# Side-chain replacements in an antibody Fv against RsfS

Our target was the ribosomal silencing factor RsfS from Pyramidobacter.

Target sequence: MNENTHKIQEELVSALLDKRALDVLSMDVGAVTPLADGFIVASGNSDVHMSALVNAVTDCLDRLRADYRVEGAMSSQWTLIDAGDLVIHIFSVKAREFYKVERLWGDVPVQRYESRD

Starting Fv, numbered sequentially along each chain: VH: EVQLLESGGGLVQPGGSLRLSCAASGFTISSQWMSWVRQAPGKGLEWVSSISRVEDGTYYADSVKGRFTISRDNSKNTLYLQMNSLRAEDTAVYYCARWTREGKFSGSTTMVWGQGTTVTVSS VL: QAVLTQPASLSASPGASASLTCTLRSGFNIYFIAIYWYQQKPGSPPQYLLRYSTFSDKQQGSGVPSRFSGSKDASANAGILLISGLQSEDEADYYCMIFLQGREVFGGGTKLTVL

Predicted starting complex, target first:
Amino acid sequence: MNENTHKIQEELVSALLDKRALDVLSMDVGAVTPLADGFIVASGNSDVHMSALVNAVTDCLDRLRADYRVEGAMSSQWTLIDAGDLVIHIFSVKAREFYKVERLWGDVPVQRYESRD
Amino acid sequence: EVQLLESGGGLVQPGGSLRLSCAASGFTISSQWMSWVRQAPGKGLEWVSSISRVEDGTYYADSVKGRFTISRDNSKNTLYLQMNSLRAEDTAVYYCARWTREGKFSGSTTMVWGQGTTVTVSS
Amino acid sequence: QAVLTQPASLSASPGASASLTCTLRSGFNIYFIAIYWYQQKPGSPPQYLLRYSTFSDKQQGSGVPSRFSGSKDASANAGILLISGLQSEDEADYYCMIFLQGREVFGGGTKLTVL
């Protein structure tokens, strides 16, 4: 993952933590998939919280002048923000537990972040 | 024009070795996810091996692990498949493939194929 | 124990529709996995048809008619290739493919016959 993409990933994680996202992790996936360089996964505890997390991500990407596409914004379970080299997944707590989606990407190094109070 | 041109196929006896080449033009193979996919006569498609975009991680199908080695030479812009201890079931057309993004987004990523080179393992 | 399962053959009449399934084994959820579809005619390499990703995001290959479309059946854990208005030139082998944990996984293929 190049230095600029890593910086964007760090800013996105910080934005999610500032909005009290749950179970935040990041993955450097360029070695295990052709689809992206990095993933970010986070959970929200309500529809309103998930919307706030999505807005935190898109506001950050807008500020950085990054192109992105949002999928599933009306979903109560899962929203995906595709920013090309980075893909951000926002889940409900229930959907995160049920689907175990991080297993799809294999045995990659995962950085986990503590929730902010 | 982007092209993948496979070569190095041929007739070889069981237990023998062969090196396939895939010459790339129109792009630089460094930091590209590339793969070999094969098809035995009258059979389906089988993934063989991949080399990752970063740190040159390598992946192999269980059927070839320990016998085949994927590599690339960036100075020659060429992907290789070294095939050792060949068996009759390795008889196939071998395709070189490149993963590429056809737009801005991760969802636009797809695989593009070469025309293939034929390997026949027979006594 | 195949990861992806496709029926070996399917027949349909000209002008009808064919629905080709690609079922992912239990333990993974097809809903979150992009599915790639390829068409292969005798003596030719496979040709990319389309991709159907985790939502309605889809990409049609260059020159592929709009009568080819992709979808998913989450309850069956399956990807679906729909070919409407079948023509005789649609007679071919069809493969699905997914990318999973560093591996490219192909289905066994379906031979479509147009009668």
């Amino acid at each position: 993952m190049n230095e600029n993409t890593h910086k964007i990933q760090e800013e996105l994680v910080s934005a999610l933590l500032d909005k009290r996202a749950l179970d935040v992790l990041s993955m450097d996936v360029g070695a295990v998939t052709p689809l992206a360089d990095g993933f970010i996964v986070a959970s929200g505890n309500s529809d309103v919280h998930m919307s706030a997390l999505v807005n935190a991500v898109t506001d950050c990407l807008d500020r950085l002048r990054a192109d992105y596409r949002v999928e599933g914004a009306m979903s109560s379970q899962w929203t995906l923000i595709d920013a090309g080299d980075l893909v951000i997944h926002i889940f409900s707590v229930k959907a995160r537990e049920f689907y175990k989606v991080e297993r799809l990407w294999g045995d990659v190094p995962v950085q986990r972040y503590e929730s902010r109070d | 024009e982007v092209q993948l041109l496979e070569s190095g196929g041929g007739l070889v006896q069981p237990g023998g070795s062969l090196r396939l080449s895939c010459a790339a033009s129109g792009f630089t193979i460094s930091s590209q996810w590339m793969s070999w996919v094969r098809q035995a006569p009258g059979k389906g498609l089988e993934w063989v091996s991949s080399i990752s975009r970063v740190e040159d991680g390598t992946y192999y199908a269980d059927s070839v692990k320990g016998r085949f080695t994927i590599s690339r030479d960036n100075s020659k812009n060429t992907l290789y498949l070294q095939m050792n201890s060949l068996r009759a079931e390795d008889t196939a057309v071998y395709y070189c493939a490149r993963w590429t993004r056809e737009g801005k987004f991760s969802g636009s990523t797809t695989m593009v194929w070469g025309q293939g080179t034929t390997v026949t393992v027979s006594s | 124990q195949a990861v992806l399962t496709q029926p070996a053959s399917l027949s349909a009449s000209p002008g009808a529709s064919a629905s080709l399934t690609c079922t992912l084994r239990s333990g993974f959820n097809i809903y979150f996995i992009a599915i790639y579809w390829y068409q292969q005619k005798p003596g030719s390499p496979p040709q990319y048809l389309l991709r159907y990703s985790t939502f309605s995001d889809k990409q049609q290959g260059s020159g592929v008619p709009s009568r080819f479309s992709g979808s998913k059946d989450a309850s069956a854990n399956a990807g679906i290739l729909l070919i409407s208005g079948l023509q005789s030139e649609d007679e071919a082998d069809y493969y699905c493919m997914i990318f999973l944990q560093g591996r490219e996984v192909f289905g066994g293929g379906t031979k479509l016959t147009v009668l």

Everything said here about structures and binding came from computational prediction, and none of it was measured.

## 1. Heavy-chain W33L, G107S and T109G

We began with heavy-chain W33L, G107S and T109G, and the variant ranked lower than the starting design, our first reference. The tryptophan had covered the target loop from A31 to P34, whereas leucine reached only T33. Glycine nearly let go of target L35, and serine traded a hydrogen bond to target D82 for one to R69. Thinner packing along the loop was a plausible cause.

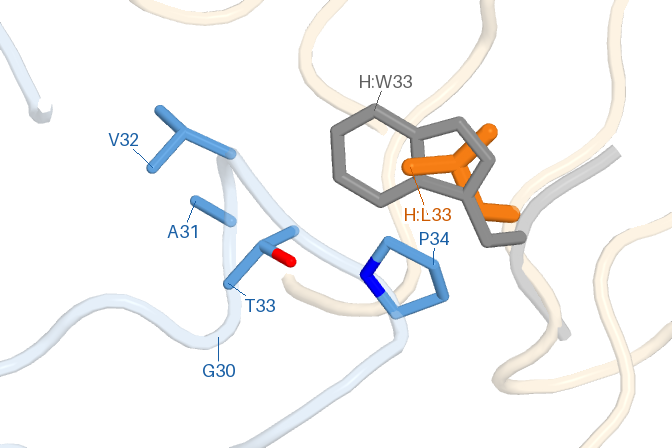
Heavy-chain W33L beside target G30 to P34, with the old side chain gray, the new one orange and target residues blue. In every panel, a dashed line is a polar contact in that particular model; the text goes by what most predictions agree on, which may be fewer bonds.

## 2. Heavy-chain R53N, light-chain F99I and Q101T

Heavy-chain R53N with light-chain F99I and Q101T left predicted affinity about the same, so the reference stayed. Asparagine gave up the arginine's salt bridge to target D37. Meanwhile, isoleucine added target L35 to its P34 contact, and threonine hydrogen-bonded to the backbone of target L104 and W105 instead of R103. Gains and losses may have cancelled.

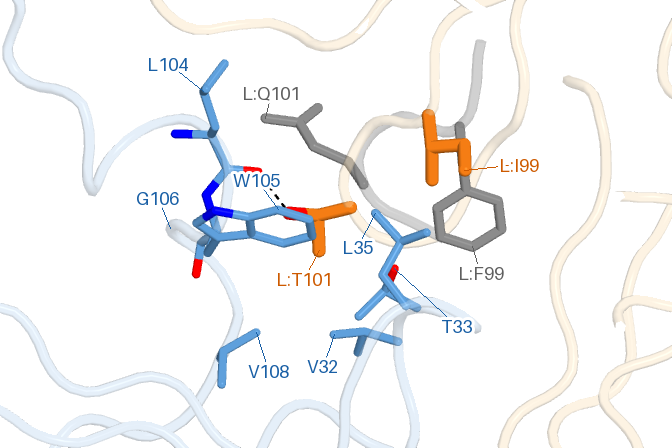
Light-chain Q101T and F99I with target V32, L35, L104 and W105.

## 3. Heavy-chain W33I and F105P, light-chain F55D

With heavy-chain W33I and F105P plus light-chain F55D, the modelled interface deteriorated. Isoleucine lost the tryptophan's reach to target A31 and V32, and proline lost the phenylalanine's reach to target D67 and R69. Light-chain position 55 made no lasting contact either way. The smaller side chains probably covered too little surface, though proline may also have reshaped CDR-H3.

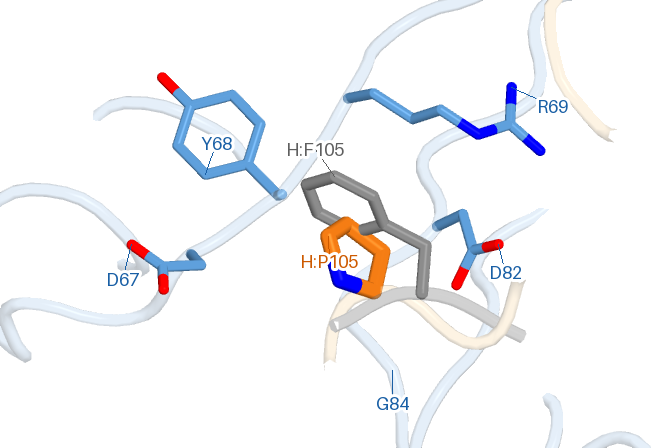
Heavy-chain F105P with target D67, Y68, R69 and D82.

## 4. Heavy-chain S52R, light-chain I33T and S56I

Next came heavy-chain S52R with light-chain I33T and S56I, a variant expected to be a weaker binder. Arginine gained a hydrogen bond to the backbone of target A31, and the new isoleucine rested against target E71. Threonine, however, only grazed target L104. Losing that hydrophobic contact may have outweighed the gains.

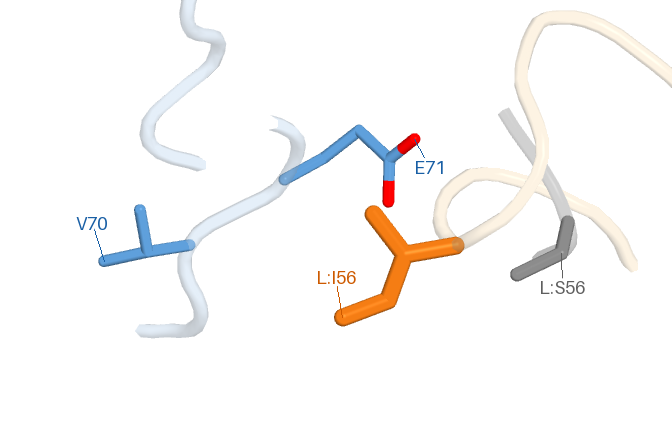
Light-chain S56I beside target V70 and E71.

## 5. Light-chain N29Y, Y31Q and S53Y

Light-chain N29Y, Y31Q and S53Y ranked far higher, and this variant became the reference. Light-chain Y29 lay against both target F98 and Y99, where asparagine had met only Y99. Light-chain Y53 reached target L80 from a previously idle position, while glutamine loosened the contact with target W78. The new rings probably helped by burying hydrophobic surface, although the three replacements were never separated.

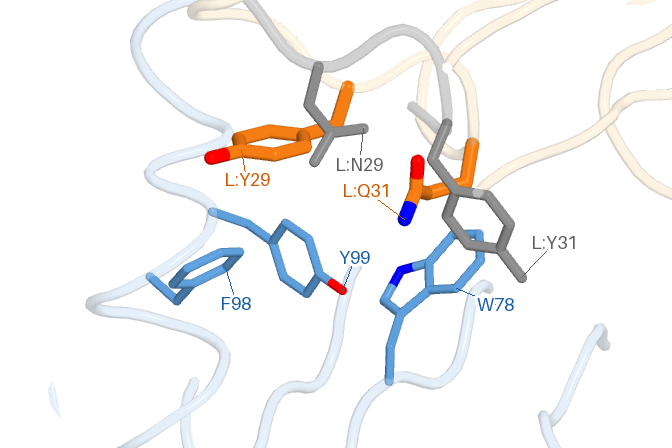
Light-chain N29Y and Y31Q with target W78, F98 and Y99.

## 6. Heavy-chain V54I and F105Y

Heavy-chain V54I and F105Y ranked level with the new reference and were not kept. Isoleucine touched target G30 where valine had touched A31, and tyrosine met the same target residues as phenylalanine: D67, Y68, R69 and D82. The added hydroxyl apparently found nothing useful to do.

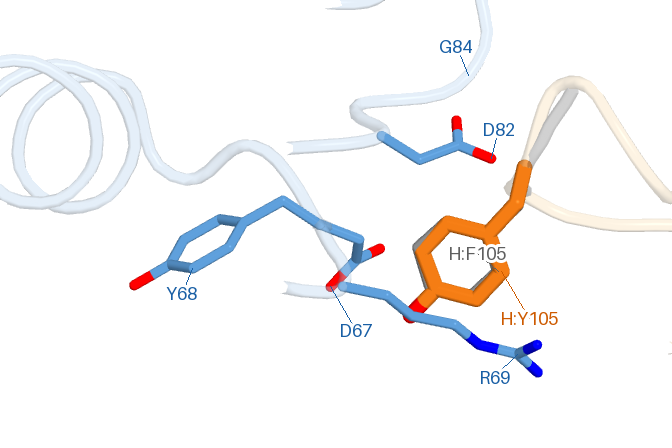
Heavy-chain F105Y with target D67, Y68, R69 and D82.

## 7. Heavy-chain Y59I and K104E, light-chain F99Y

After heavy-chain Y59I and K104E with light-chain F99Y, predicted affinity hardly moved, and the reference stood. Isoleucine largely withdrew from target A31 and V32. Glutamate turned a salt bridge with target D67 into a pairing of like charges, but gained a backbone hydrogen bond to target G84. The new tyrosine spread across target T33, P34 and L35, perhaps making up the difference.

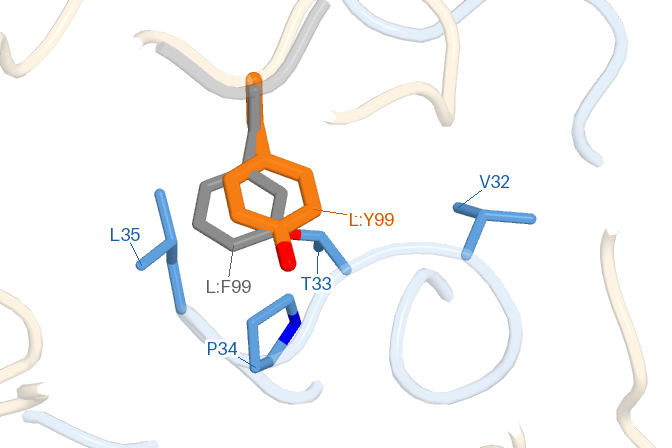
Light-chain F99Y beside target V32 to L35.

## 8. Heavy-chain W33L and K104R

Heavy-chain W33L returned, now with heavy-chain K104R, and the modelled interface improved. Both entered the reference. Lysine had paired with target D67; arginine instead formed a salt bridge with target D82 and hydrogen-bonded to the backbone of L35 and G84. Its broad guanidinium group suited such a cluster of acceptors. Leucine only brushed the loop that tryptophan had covered, so arginine was the likelier source of the gain.

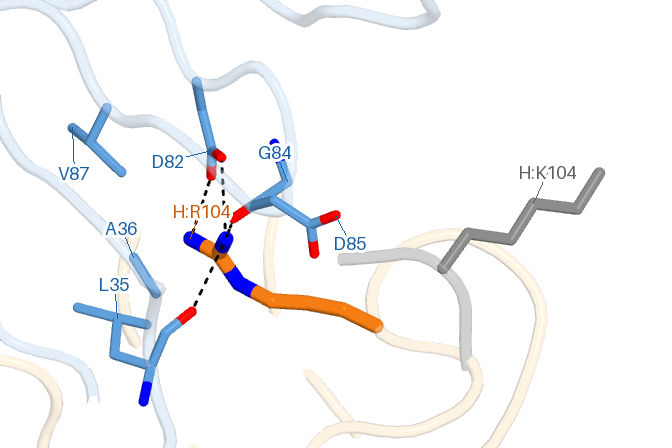
Heavy-chain K104R with target L35, D82 and G84, the old binder overlaid on the new pose.

## 9. Heavy-chain S52Y, light-chain F32N and D57R

For heavy-chain S52Y with light-chain F32N and D57R, predicted affinity was far lower. The phenylalanine had nestled among target W78, F91, Y99 and V101, and asparagine lost all the aromatic partners. Light-chain R57 formed a salt bridge with target D82, while heavy-chain R104 lost its own. Tyrosine's new hold on target V32 evidently could not make up for these losses.

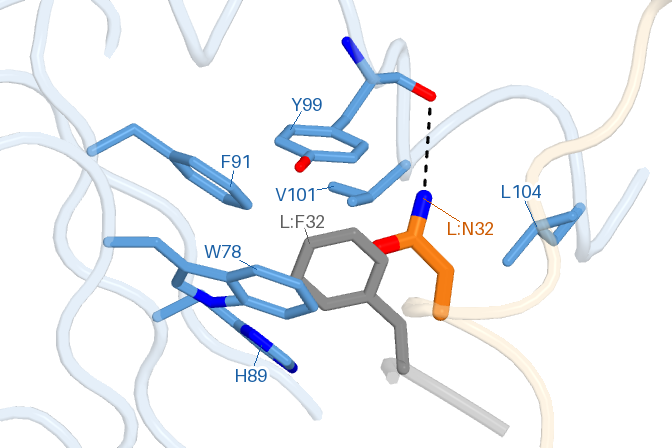
Light-chain F32N with target W78, F91, Y99, V101 and L104.

## 10. Heavy-chain R53Y, light-chain Q31E and Y53K

Heavy-chain R53Y with light-chain Q31E and Y53K ranked lower. The new tyrosine replaced a salt bridge to target D37 with a hydrogen bond, and glutamate slipped away from target W78. Lysine abandoned most of the old ring's contact with target L35, L80 and V87. Charged side chains seemed poorly matched to these hydrophobic patches.

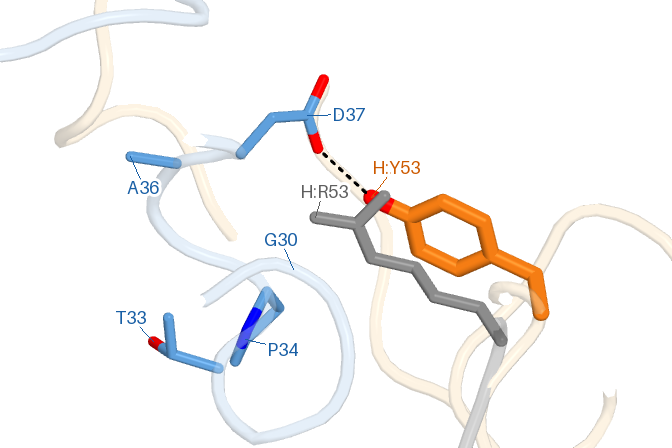
Heavy-chain R53Y with target G30, T33 and D37.

## 11. Light-chain F28D, F32Q and D57N

Light-chain F28D, F32Q and D57N gave a variant expected to be a weaker binder. Aspartate gained a salt bridge to target R103 but lost L104, and glutamine no longer reached target F91. Asparagine hydrogen-bonded to target D82, which again lost its salt bridge with heavy-chain R104. New polar bonds appeared to be a poor exchange for aromatic packing.

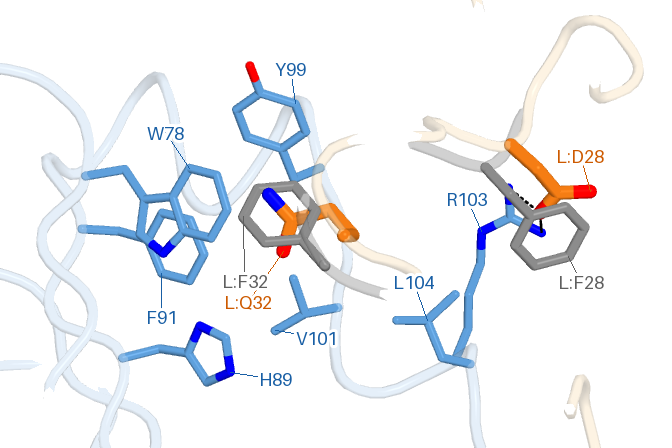
Light-chain F32Q and F28D with target W78, F91, Y99, R103 and L104.

## 12. Heavy-chain G57S and T100P, light-chain I33L

With heavy-chain G57S and T100P plus light-chain I33L, predicted affinity was higher, and all three were carried forward. Leucine kept target L104 and added W105, while neighboring light-chain F32 also gained L104. Serine had no stable contact, and proline, like threonine before it, only skimmed target P34. A closer hydrophobic fit was the visible explanation, though proline might also have stiffened CDR-H3.

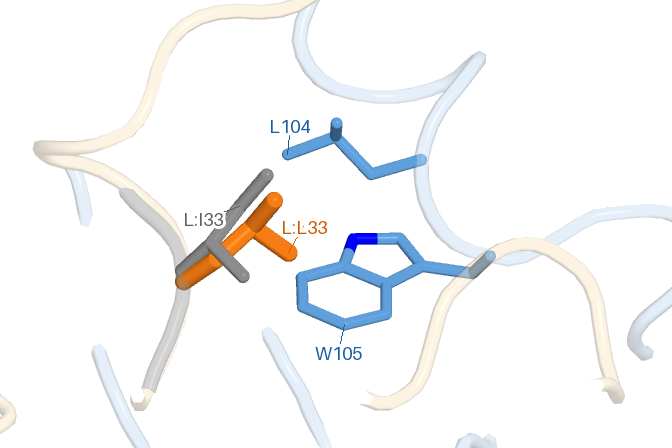
Light-chain I33L beside target L104 and W105.

## 13. Heavy-chain R53S, light-chain D57N

Heavy-chain R53S and light-chain D57N made no real difference to the ranking, so the reference remained. Serine shed the arginine's salt bridge to target D37 and its bonds to the backbone of G30, T33 and A36. Asparagine replaced a like-charge contact with target D82 by a hydrogen bond. Either these effects balanced, or the arginine mattered less than its contacts suggested.

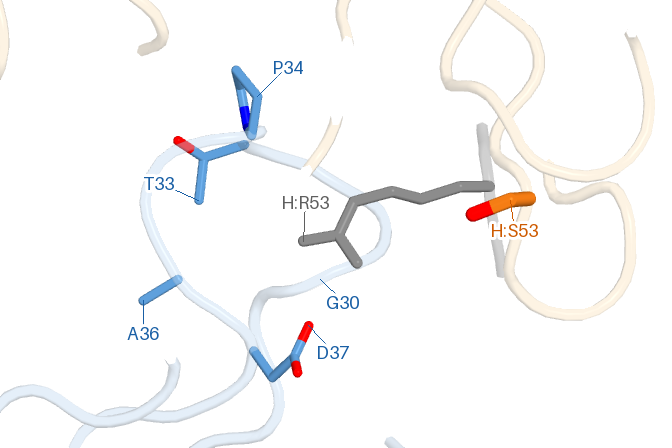
Heavy-chain R53S with target G30, T33, A36 and D37.

## 14. Heavy-chain R104K, light-chain Y53K and D57S

When heavy-chain R104K joined light-chain Y53K and D57S, the modelled interface deteriorated sharply. Heavy-chain K104 kept none of the arginine's contacts with target L35, D82 and G84. Light-chain K53 left target L35 and L80 for a salt bridge with D82, to which serine also hydrogen-bonded. Simply offering that aspartate a positive charge was apparently not enough.

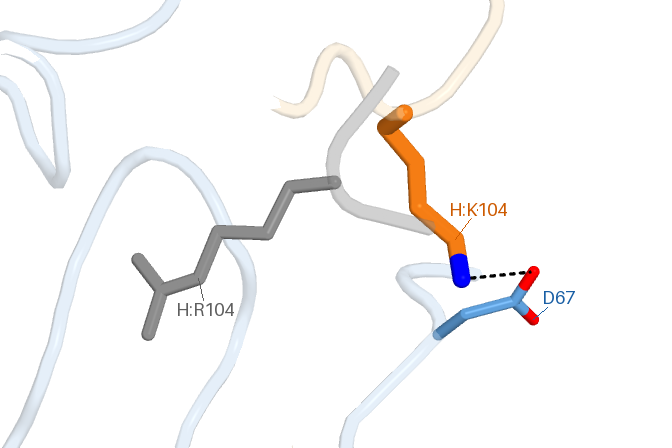
Heavy-chain R104K with target D67, the old binder overlaid on the new pose.

## 15. Light-chain A34P and D57N

Light-chain A34P and D57N left predicted affinity essentially unchanged and were not retained. Proline met target L35 as alanine had, and asparagine again bonded to target D82. Heavy-chain R104 lost its hydrogen bonds to the target backbone but kept its salt bridge, hinting that those bonds were dispensable or compensated.

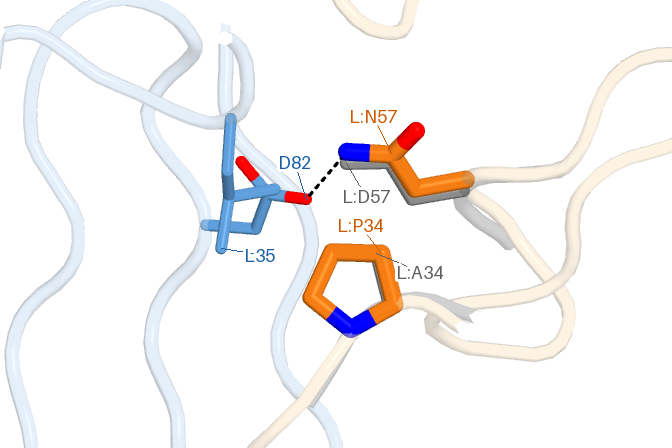
Light-chain D57N and A34P with target L35 and D82.

## 16. Light-chain A34V and F99W

Light-chain A34V and F99W ranked alongside the reference without displacing it. Valine still met target L35, tryptophan kept target P34 but lost T33, and light-chain L33 lost target W105. The extra bulk found no new partners.

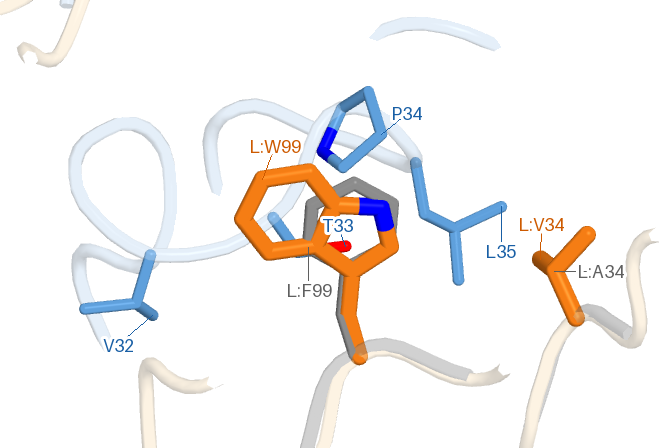
Light-chain F99W and A34V beside target V32 to L35.

## What the predictions favored

Variant 12 was the best design and ranked far higher than the start. It carried heavy-chain W33L, G57S, T100P and K104R, and light-chain N29Y, Y31Q, I33L and S53Y.

Final sequence: VH: EVQLLESGGGLVQPGGSLRLSCAASGFTISSQLMSWVRQAPGKGLEWVSSISRVEDSTYYADSVKGRFTISRDNSKNTLYLQMNSLRAEDTAVYYCARWPREGRFSGSTTMVWGQGTTVTVSS VL: QAVLTQPASLSASPGASASLTCTLRSGFYIQFLAIYWYQQKPGSPPQYLLRYYTFSDKQQGSGVPSRFSGSKDASANAGILLISGLQSEDEADYYCMIFLQGREVFGGGTKLTVL

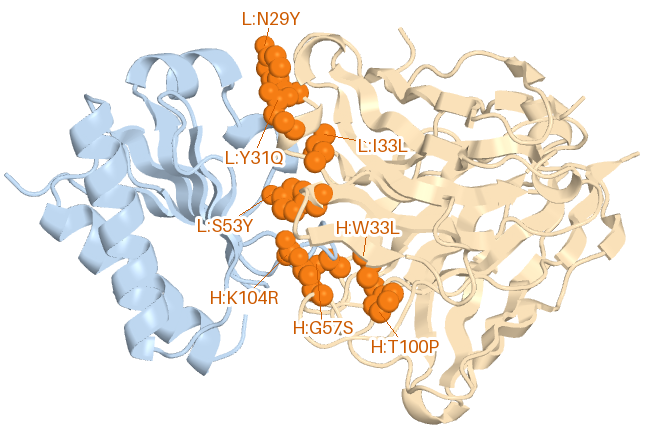
The whole final complex, with the target pale blue, the binder pale orange and the side chains that differed from the start as orange spheres.

So what did this target want? Replacements always came in groups, so the answer remained an inference. On the light chain, the predictions favored hydrophobic coverage: an aromatic ring at position 29 against target F98 and Y99, phenylalanine at 32 among target W78, F91, Y99 and V101, leucine at 33 against target L104 and W105, and tyrosine at 53 over target L35 and L80.

On the heavy chain, they favored arginine at 104 paired with target D82, and an aromatic ring at 105 beside target R69 and D82. Every variant that broke that arginine's salt bridge ranked lower. Heavy-chain position 53 and light-chain positions 34 and 99 looked more forgiving.

Above all, the predictions argued against putting polar or charged side chains at light-chain positions 32, 33 and 53. Variants that did so had lower predicted affinity, even when they gained hydrogen bonds or salt bridges.